# Side-chain substitutions at a minibinder's interface with ArsR

The only tryptophan in the target sequence, from the bacterial regulatory protein ArsR, lay on a helix lined with leucines and charged residues. A 77-residue minibinder, built from two helices and a connecting loop, met this tryptophan with both helices.

Target sequence: MSPRRSSPKPQAKAKIFAALGDETRLSLLVRLSDGQRQSIAQLTEGSKLTRQAVTKHLRILERVRIVHSTRAGRESLFEFNPKPLDELKRYLDLVSERWDQTLSRLKSFVEINEE

Starting binder sequence: SDKNFIINLLKLGAEAEAIFAKFQKRIEDFIGSGLPRNSKEGKKLVKDLAEARNKVKKKLEKTDKKLKKEEAIAAAQ

Modelled complex:
Amino acid sequence: MSPRRSSPKPQAKAKIFAALGDETRLSLLVRLSDGQRQSIAQLTEGSKLTRQAVTKHLRILERVRIVHSTRAGRESLFEFNPKPLDELKRYLDLVSERWDQTLSRLKSFVEINEE
Amino acid sequence: SDKNFIINLLKLGAEAEAIFAKFQKRIEDFIGSGLPRNSKEGKKLVKDLAEARNKVKKKLEKTDKKLKKEEAIAAAQ
């Protein structure tokens, strides 16, 4: 019997980790992990990036829901969104399965057997 | 802290995805090369992928052990 298909697609979770493949975006996330909300101006201060570059990176992180923003007057304040640990654990299991499946398929391709 | 642990999980996932993408390109290049399937090139690719998979799985295994410890601590509260 097959379980009912899940609504979330594995590709959606891969987009989360693809968004973190940039060292700049990861460093911004680390700065936000201290739990304080920060503006674009605050995040730009102490970095070698322009305000535009910081904004672009933060919007990418927001699109995959790793950060959350709220308005405070004319500024947007950003904070780290630590999604439930269960989702992260489940995604790591999927990553491991994908590596195993890819290796198995490549072995079969390279080592042709008559079974 | 919990936040640092989650960041380390995200870093590990991102690293694994980047390495996997490089291997997917190498596999595509090999399949499109016209080389024999059981060539030295194919066998090396299997070996390289297996080594990379083992390194990533060891990191994931260590992370999973830490996750299970954190879950046990939370459940005991």

All structures and binding outcomes here were predicted computationally, not measured. Each mutant carried one binder substitution and was compared with its parent, the working design, meaning the best variant up to that point.

## Helix 1 and the connecting loop

E28→D shortened a helix 1 glutamate that had no steady contact with the target. Predicted binding was essentially unchanged, and E28 stayed. The aspartate also found no partner, suggesting that side-chain length mattered little here.

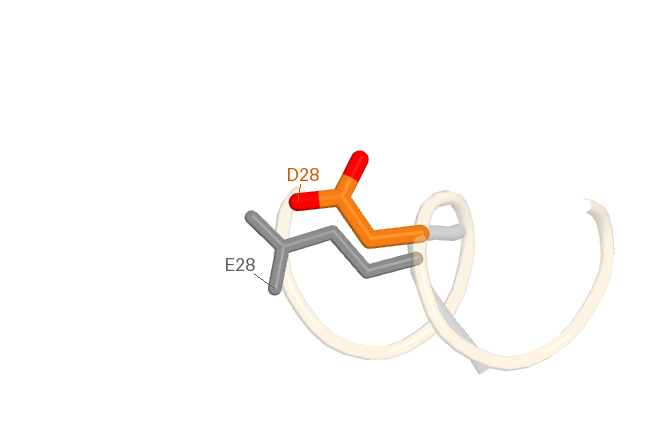
E28→D, with the old side chain in gray and the new in orange; target residues, blue in close-ups, are too distant to appear. Throughout, dashed lines are the polar contacts of just the one model drawn; the text goes by what most predictions agree on, which may be fewer bonds.

F20→T removed a helix 1 ring that lay against target R98, W99 and T102. The mutant was predicted to bind about as well as its parent and was not kept. Its pose was uncertain, so the threonine's contacts were unknown, but the ring appeared dispensable.

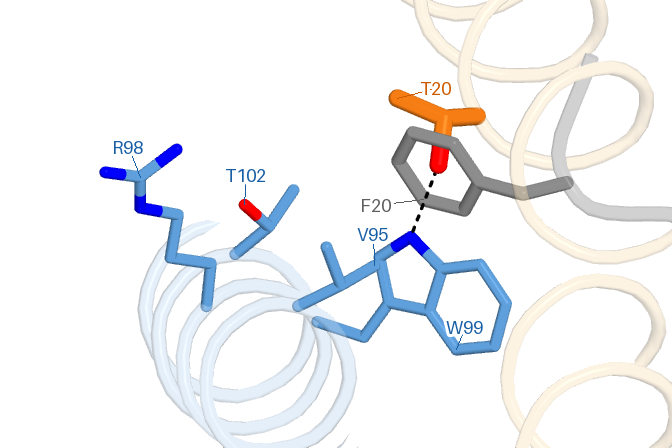
F20→T beside target V95, R98, W99 and T102.

In the loop, N38→I put a branched hydrocarbon in place of an asparagine that grazed target V110. This was predicted to diminish binding, and N38 was retained. No reliable pose emerged, though asparagine may suit a loop conformation that isoleucine adopts poorly.

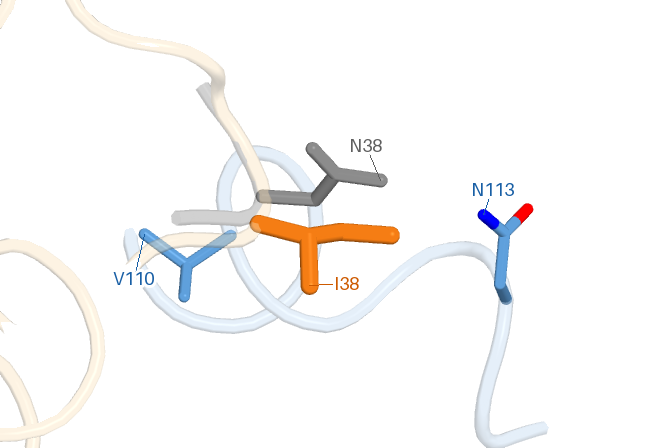
N38→I near target V110 and N113.

D2→Y replaced an aspartate at the start of helix 1 that had no regular target partner. The substitution was predicted to boost binding and entered the working design. The tyrosine made no steady contact in this mutant either, leaving the gain unexplained.

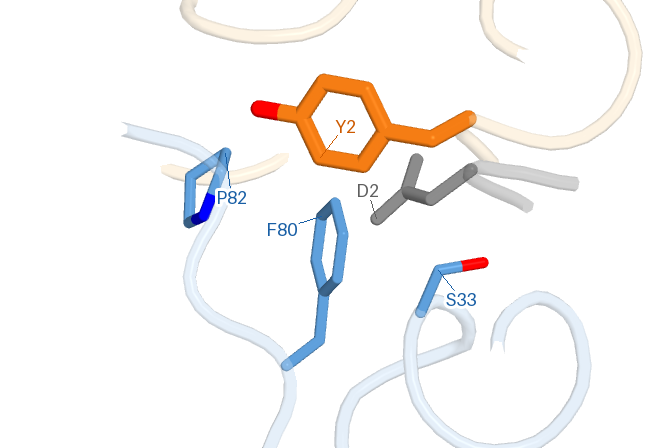
D2→Y with target S33, F80 and P82.

## Hydrophobic contacts at either end of the site

V46→S altered a helix 2 valine nestled against target L106, K107 and V110. Modelled binding diminished, so the valine stayed. The complex could not be placed with confidence, but a small polar serine would probably cover this largely nonpolar patch less well.

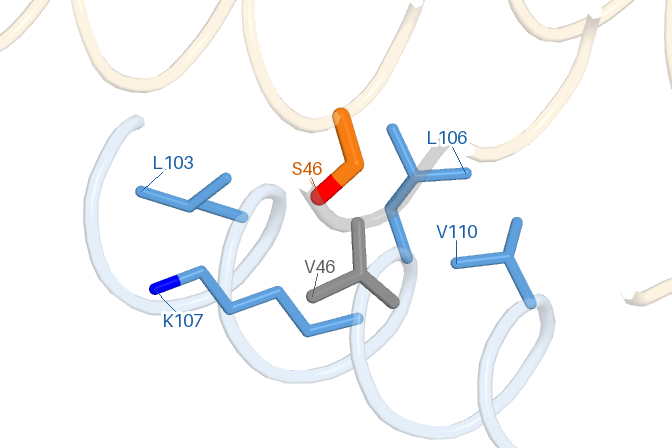
V46→S among target L103, L106, K107 and V110.

On helix 1, I6→M exchanged an isoleucine touching target F80 and L85 for a longer, unbranched side chain. The mutant was set aside because predicted binding fell. Methionine kept both partners and added target P82, while binder I7 gained contacts with target S33 and F80. These additions did not explain the loss; isoleucine's more rigid shape may simply have fitted better.

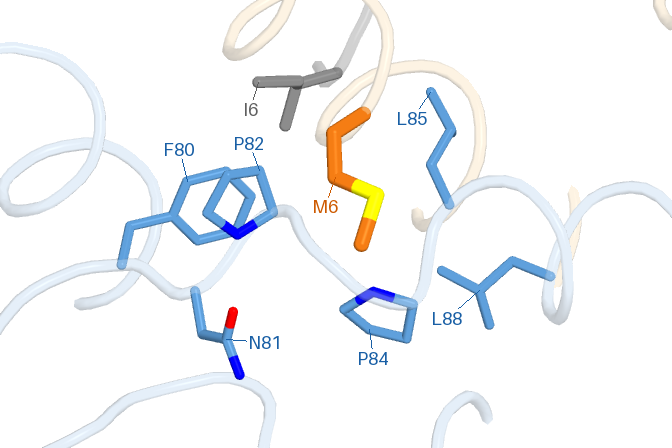
I6→M with target F80, P82, L85 and L88.

## Charged positions on helix 2

K57→R changed a lysine that formed a salt bridge with target D100. The computed effect was negligible, and the lysine remained. Arginine only brushed target S96 and D100, while binder R37 gained a hydrogen bond to the backbone of target F109, possibly offsetting the lost bridge.

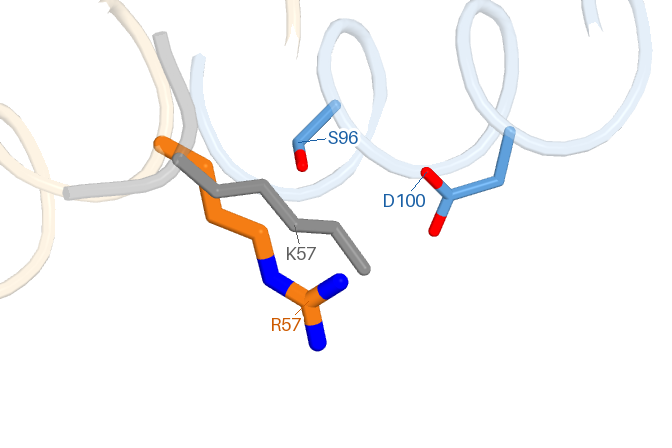
K57→R opposite target S96 and D100.

D64→A removed a carboxylate in marginal contact with target K89. Predicted binding held level, leaving the working design as it was. Alanine just reached target L92; elsewhere, binder K3 and I7 met target F80, and binder L49 met target W99. The charge apparently contributed little in this background.

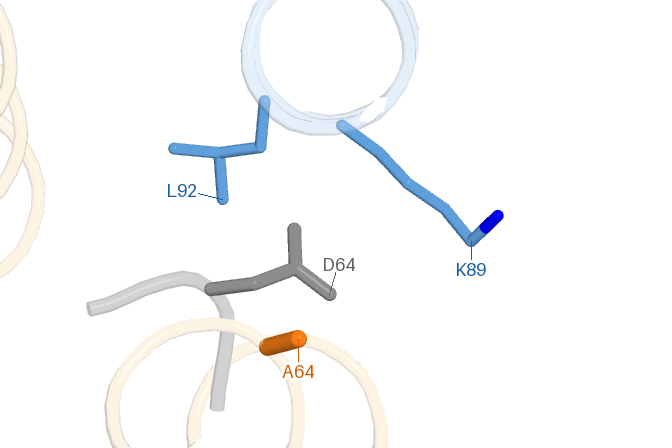
D64→A near target K89 and L92.

## Around the target's aromatic residues

F20→D introduced an acid where the helix 1 phenylalanine rested on target R98 and W99. Unlike threonine, aspartate was predicted to boost binding, and it was carried forward. It lay against target W99 and formed a hydrogen bond with it, and binder A16 also reached that ring. Since threonine had been neutral, the gain probably reflected a well-placed acceptor for the indole NH more than the loss of bulk.

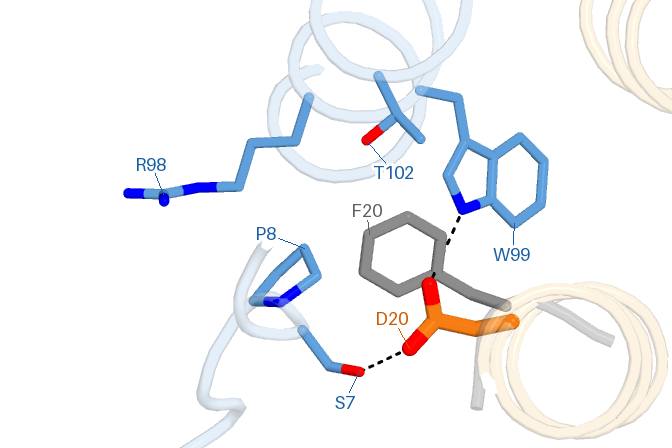
F20→D with target R98, W99 and T102.

R37→S shortened a loop arginine that contacted target F109, V110 and E114, the last through a salt bridge. No clear change in binding was predicted, and R37 stayed. Serine still touched target F109 and hydrogen-bonded to its backbone, which may have compensated for the missing charge pair.

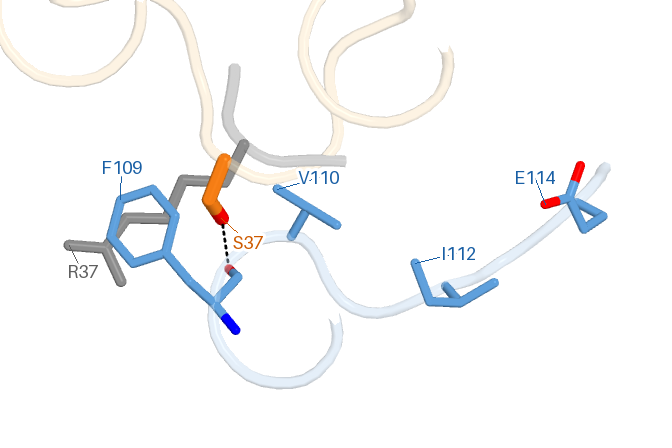
R37→S beside target F109, V110, I112 and E114.

L10→V trimmed a helix 1 leucine set among target F17, L20 and L26. A predicted boost in binding brought it into the working design. Valine touched only target L20, so broader contact was not the reason. The smaller side chain may have let the helix settle more comfortably.

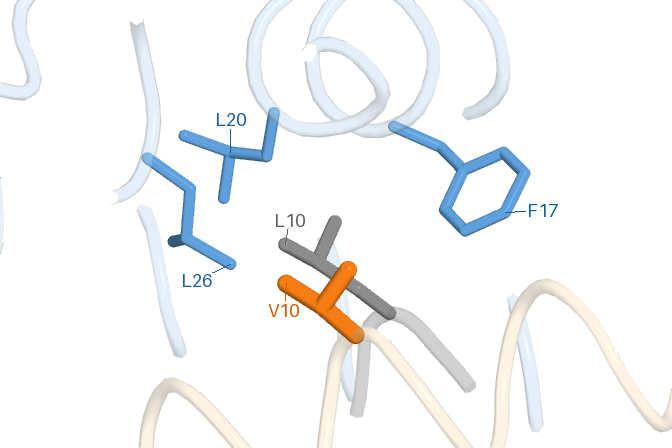
L10→V facing target F17, L20 and L26.

On helix 2, V56→F enlarged a valine whose sole target partner was W99. It was predicted to boost binding and was adopted. The ring spanned target L92, S96 and W99, probably filling space that valine had left open. Binder I27, R37 and L60 also gained contacts with target L106, E111 and D93, respectively, while binder L12 lost target L92.

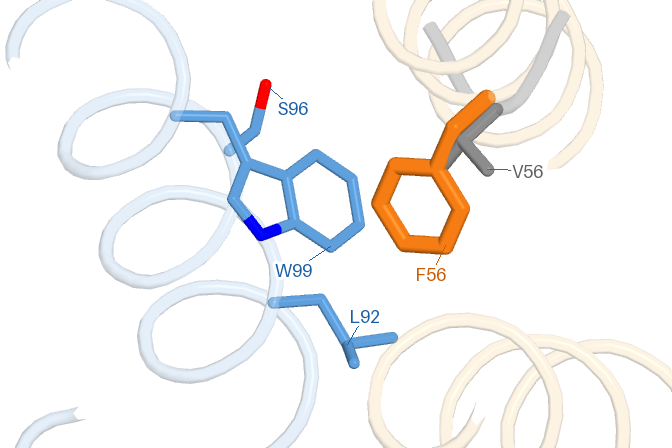
V56→F alongside target L92, S96 and W99.

L49→F placed another ring on helix 2, where leucine contacted target T102 and L103. Computed binding stayed about the same, and the leucine was kept. Phenylalanine added target W99 to those partners, but the salt bridge between binder R37 and target E111 disappeared. Leucine may already have supplied enough bulk.

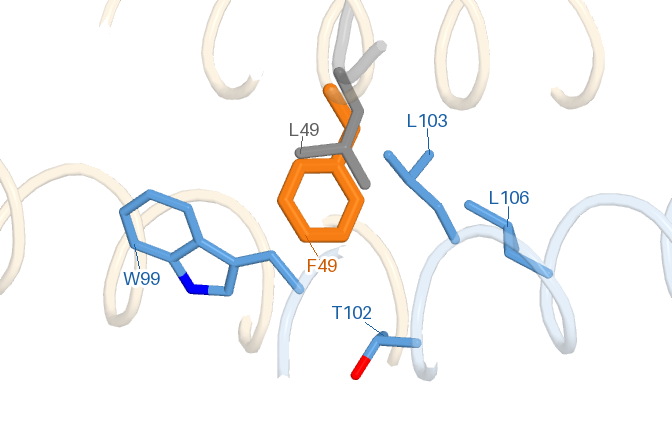
L49→F with target W99, T102, L103 and L106.

R37→M removed the charge from the loop arginine, which at this stage leaned on target F109 and paired with target E111. The prediction was neutral, so the working design did not change. Methionine lay against target L106, F109 and V110, and binder F23 gained target W99, T102 and L103. However, binder F30 and I31 left target F109, and binder D20 lost a salt bridge with target R98. The gains and losses plausibly cancelled.

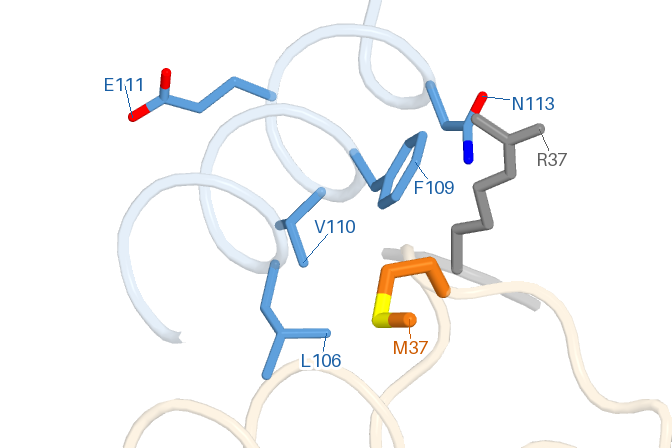
R37→M near target L106, F109, V110 and E111.

## The N-terminal end of helix 1

I6→E put a carboxylate where isoleucine met target L29, F80 and L85. It was predicted to diminish binding sharply and was rejected. Glutamate kept the same neighbours, which suggested a heavy cost for burying charge among nonpolar groups. Binder F5 also lost target L85, and binder R37 lost its bridge to target E111.

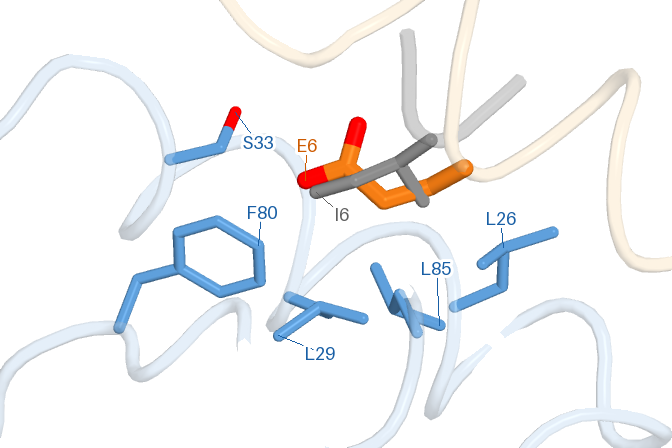
I6→E among target L26, L29, S33, F80 and L85.

F5→V reduced the adjacent phenylalanine, which rested on target L85. The change was predicted to boost binding and was retained. Valine only skimmed target L85, while binder L67 gained contact with that leucine and binder L60 lost target K89. Removing the ring may have given helix 2 better access to this patch.

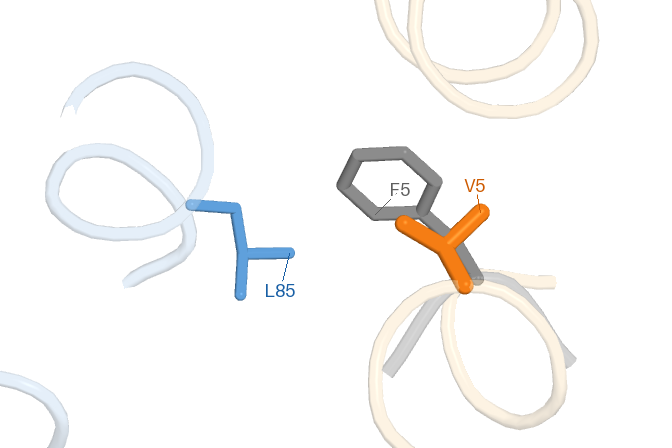
F5→V next to target L85.

## The interface as a whole

The best design overall carried D2→Y + F5→V + L10→V + F20→D + V56→F. Together these substitutions were predicted to boost binding greatly over the start, and the interface was modelled with confidence.

Final binder sequence: SYKNVIINLVKLGAEAEAIDAKFQKRIEDFIGSGLPRNSKEGKKLVKDLAEARNKFKKKLEKTDKKLKKEEAIAAAQ

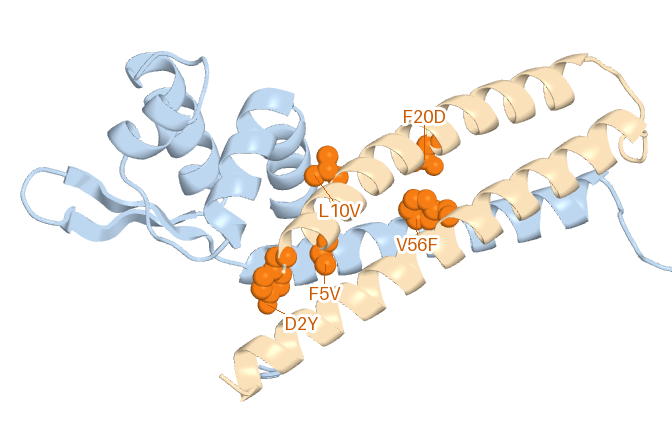
The final complex, with the target in pale blue, the binder in pale orange and the side chains that differ from the start as orange spheres.

Around target W99, the predictions favored a polar partner within a hydrophobic surround: aspartate at binder position 20 and an aromatic ring at 56, supported by binder A16 and I19. Binder R53 and K57 formed salt bridges with the neighbouring target D100.

Near the binder's N terminus, they favored isoleucine at 6 against target L29, F80 and L85, and compact valines at 5 and 10. They also preferred tyrosine at 2, which in the final complex lay on target F80, P82 and L85. At the other end, they favored nonpolar valine at binder position 46, against target L106 and K107, and asparagine at loop position 38. Binder positions 28, 37, 49, 57 and 64 tolerated the alternatives tried without benefiting.

Above all, the predictions argued against a buried acid at binder position 6. They also disfavored methionine there, serine at 46, isoleucine at 38 and the bulkier residues at 5 and 10. Overall, they favored side chains matched to their surroundings in size and polarity, which were not always those that touched the most target residues.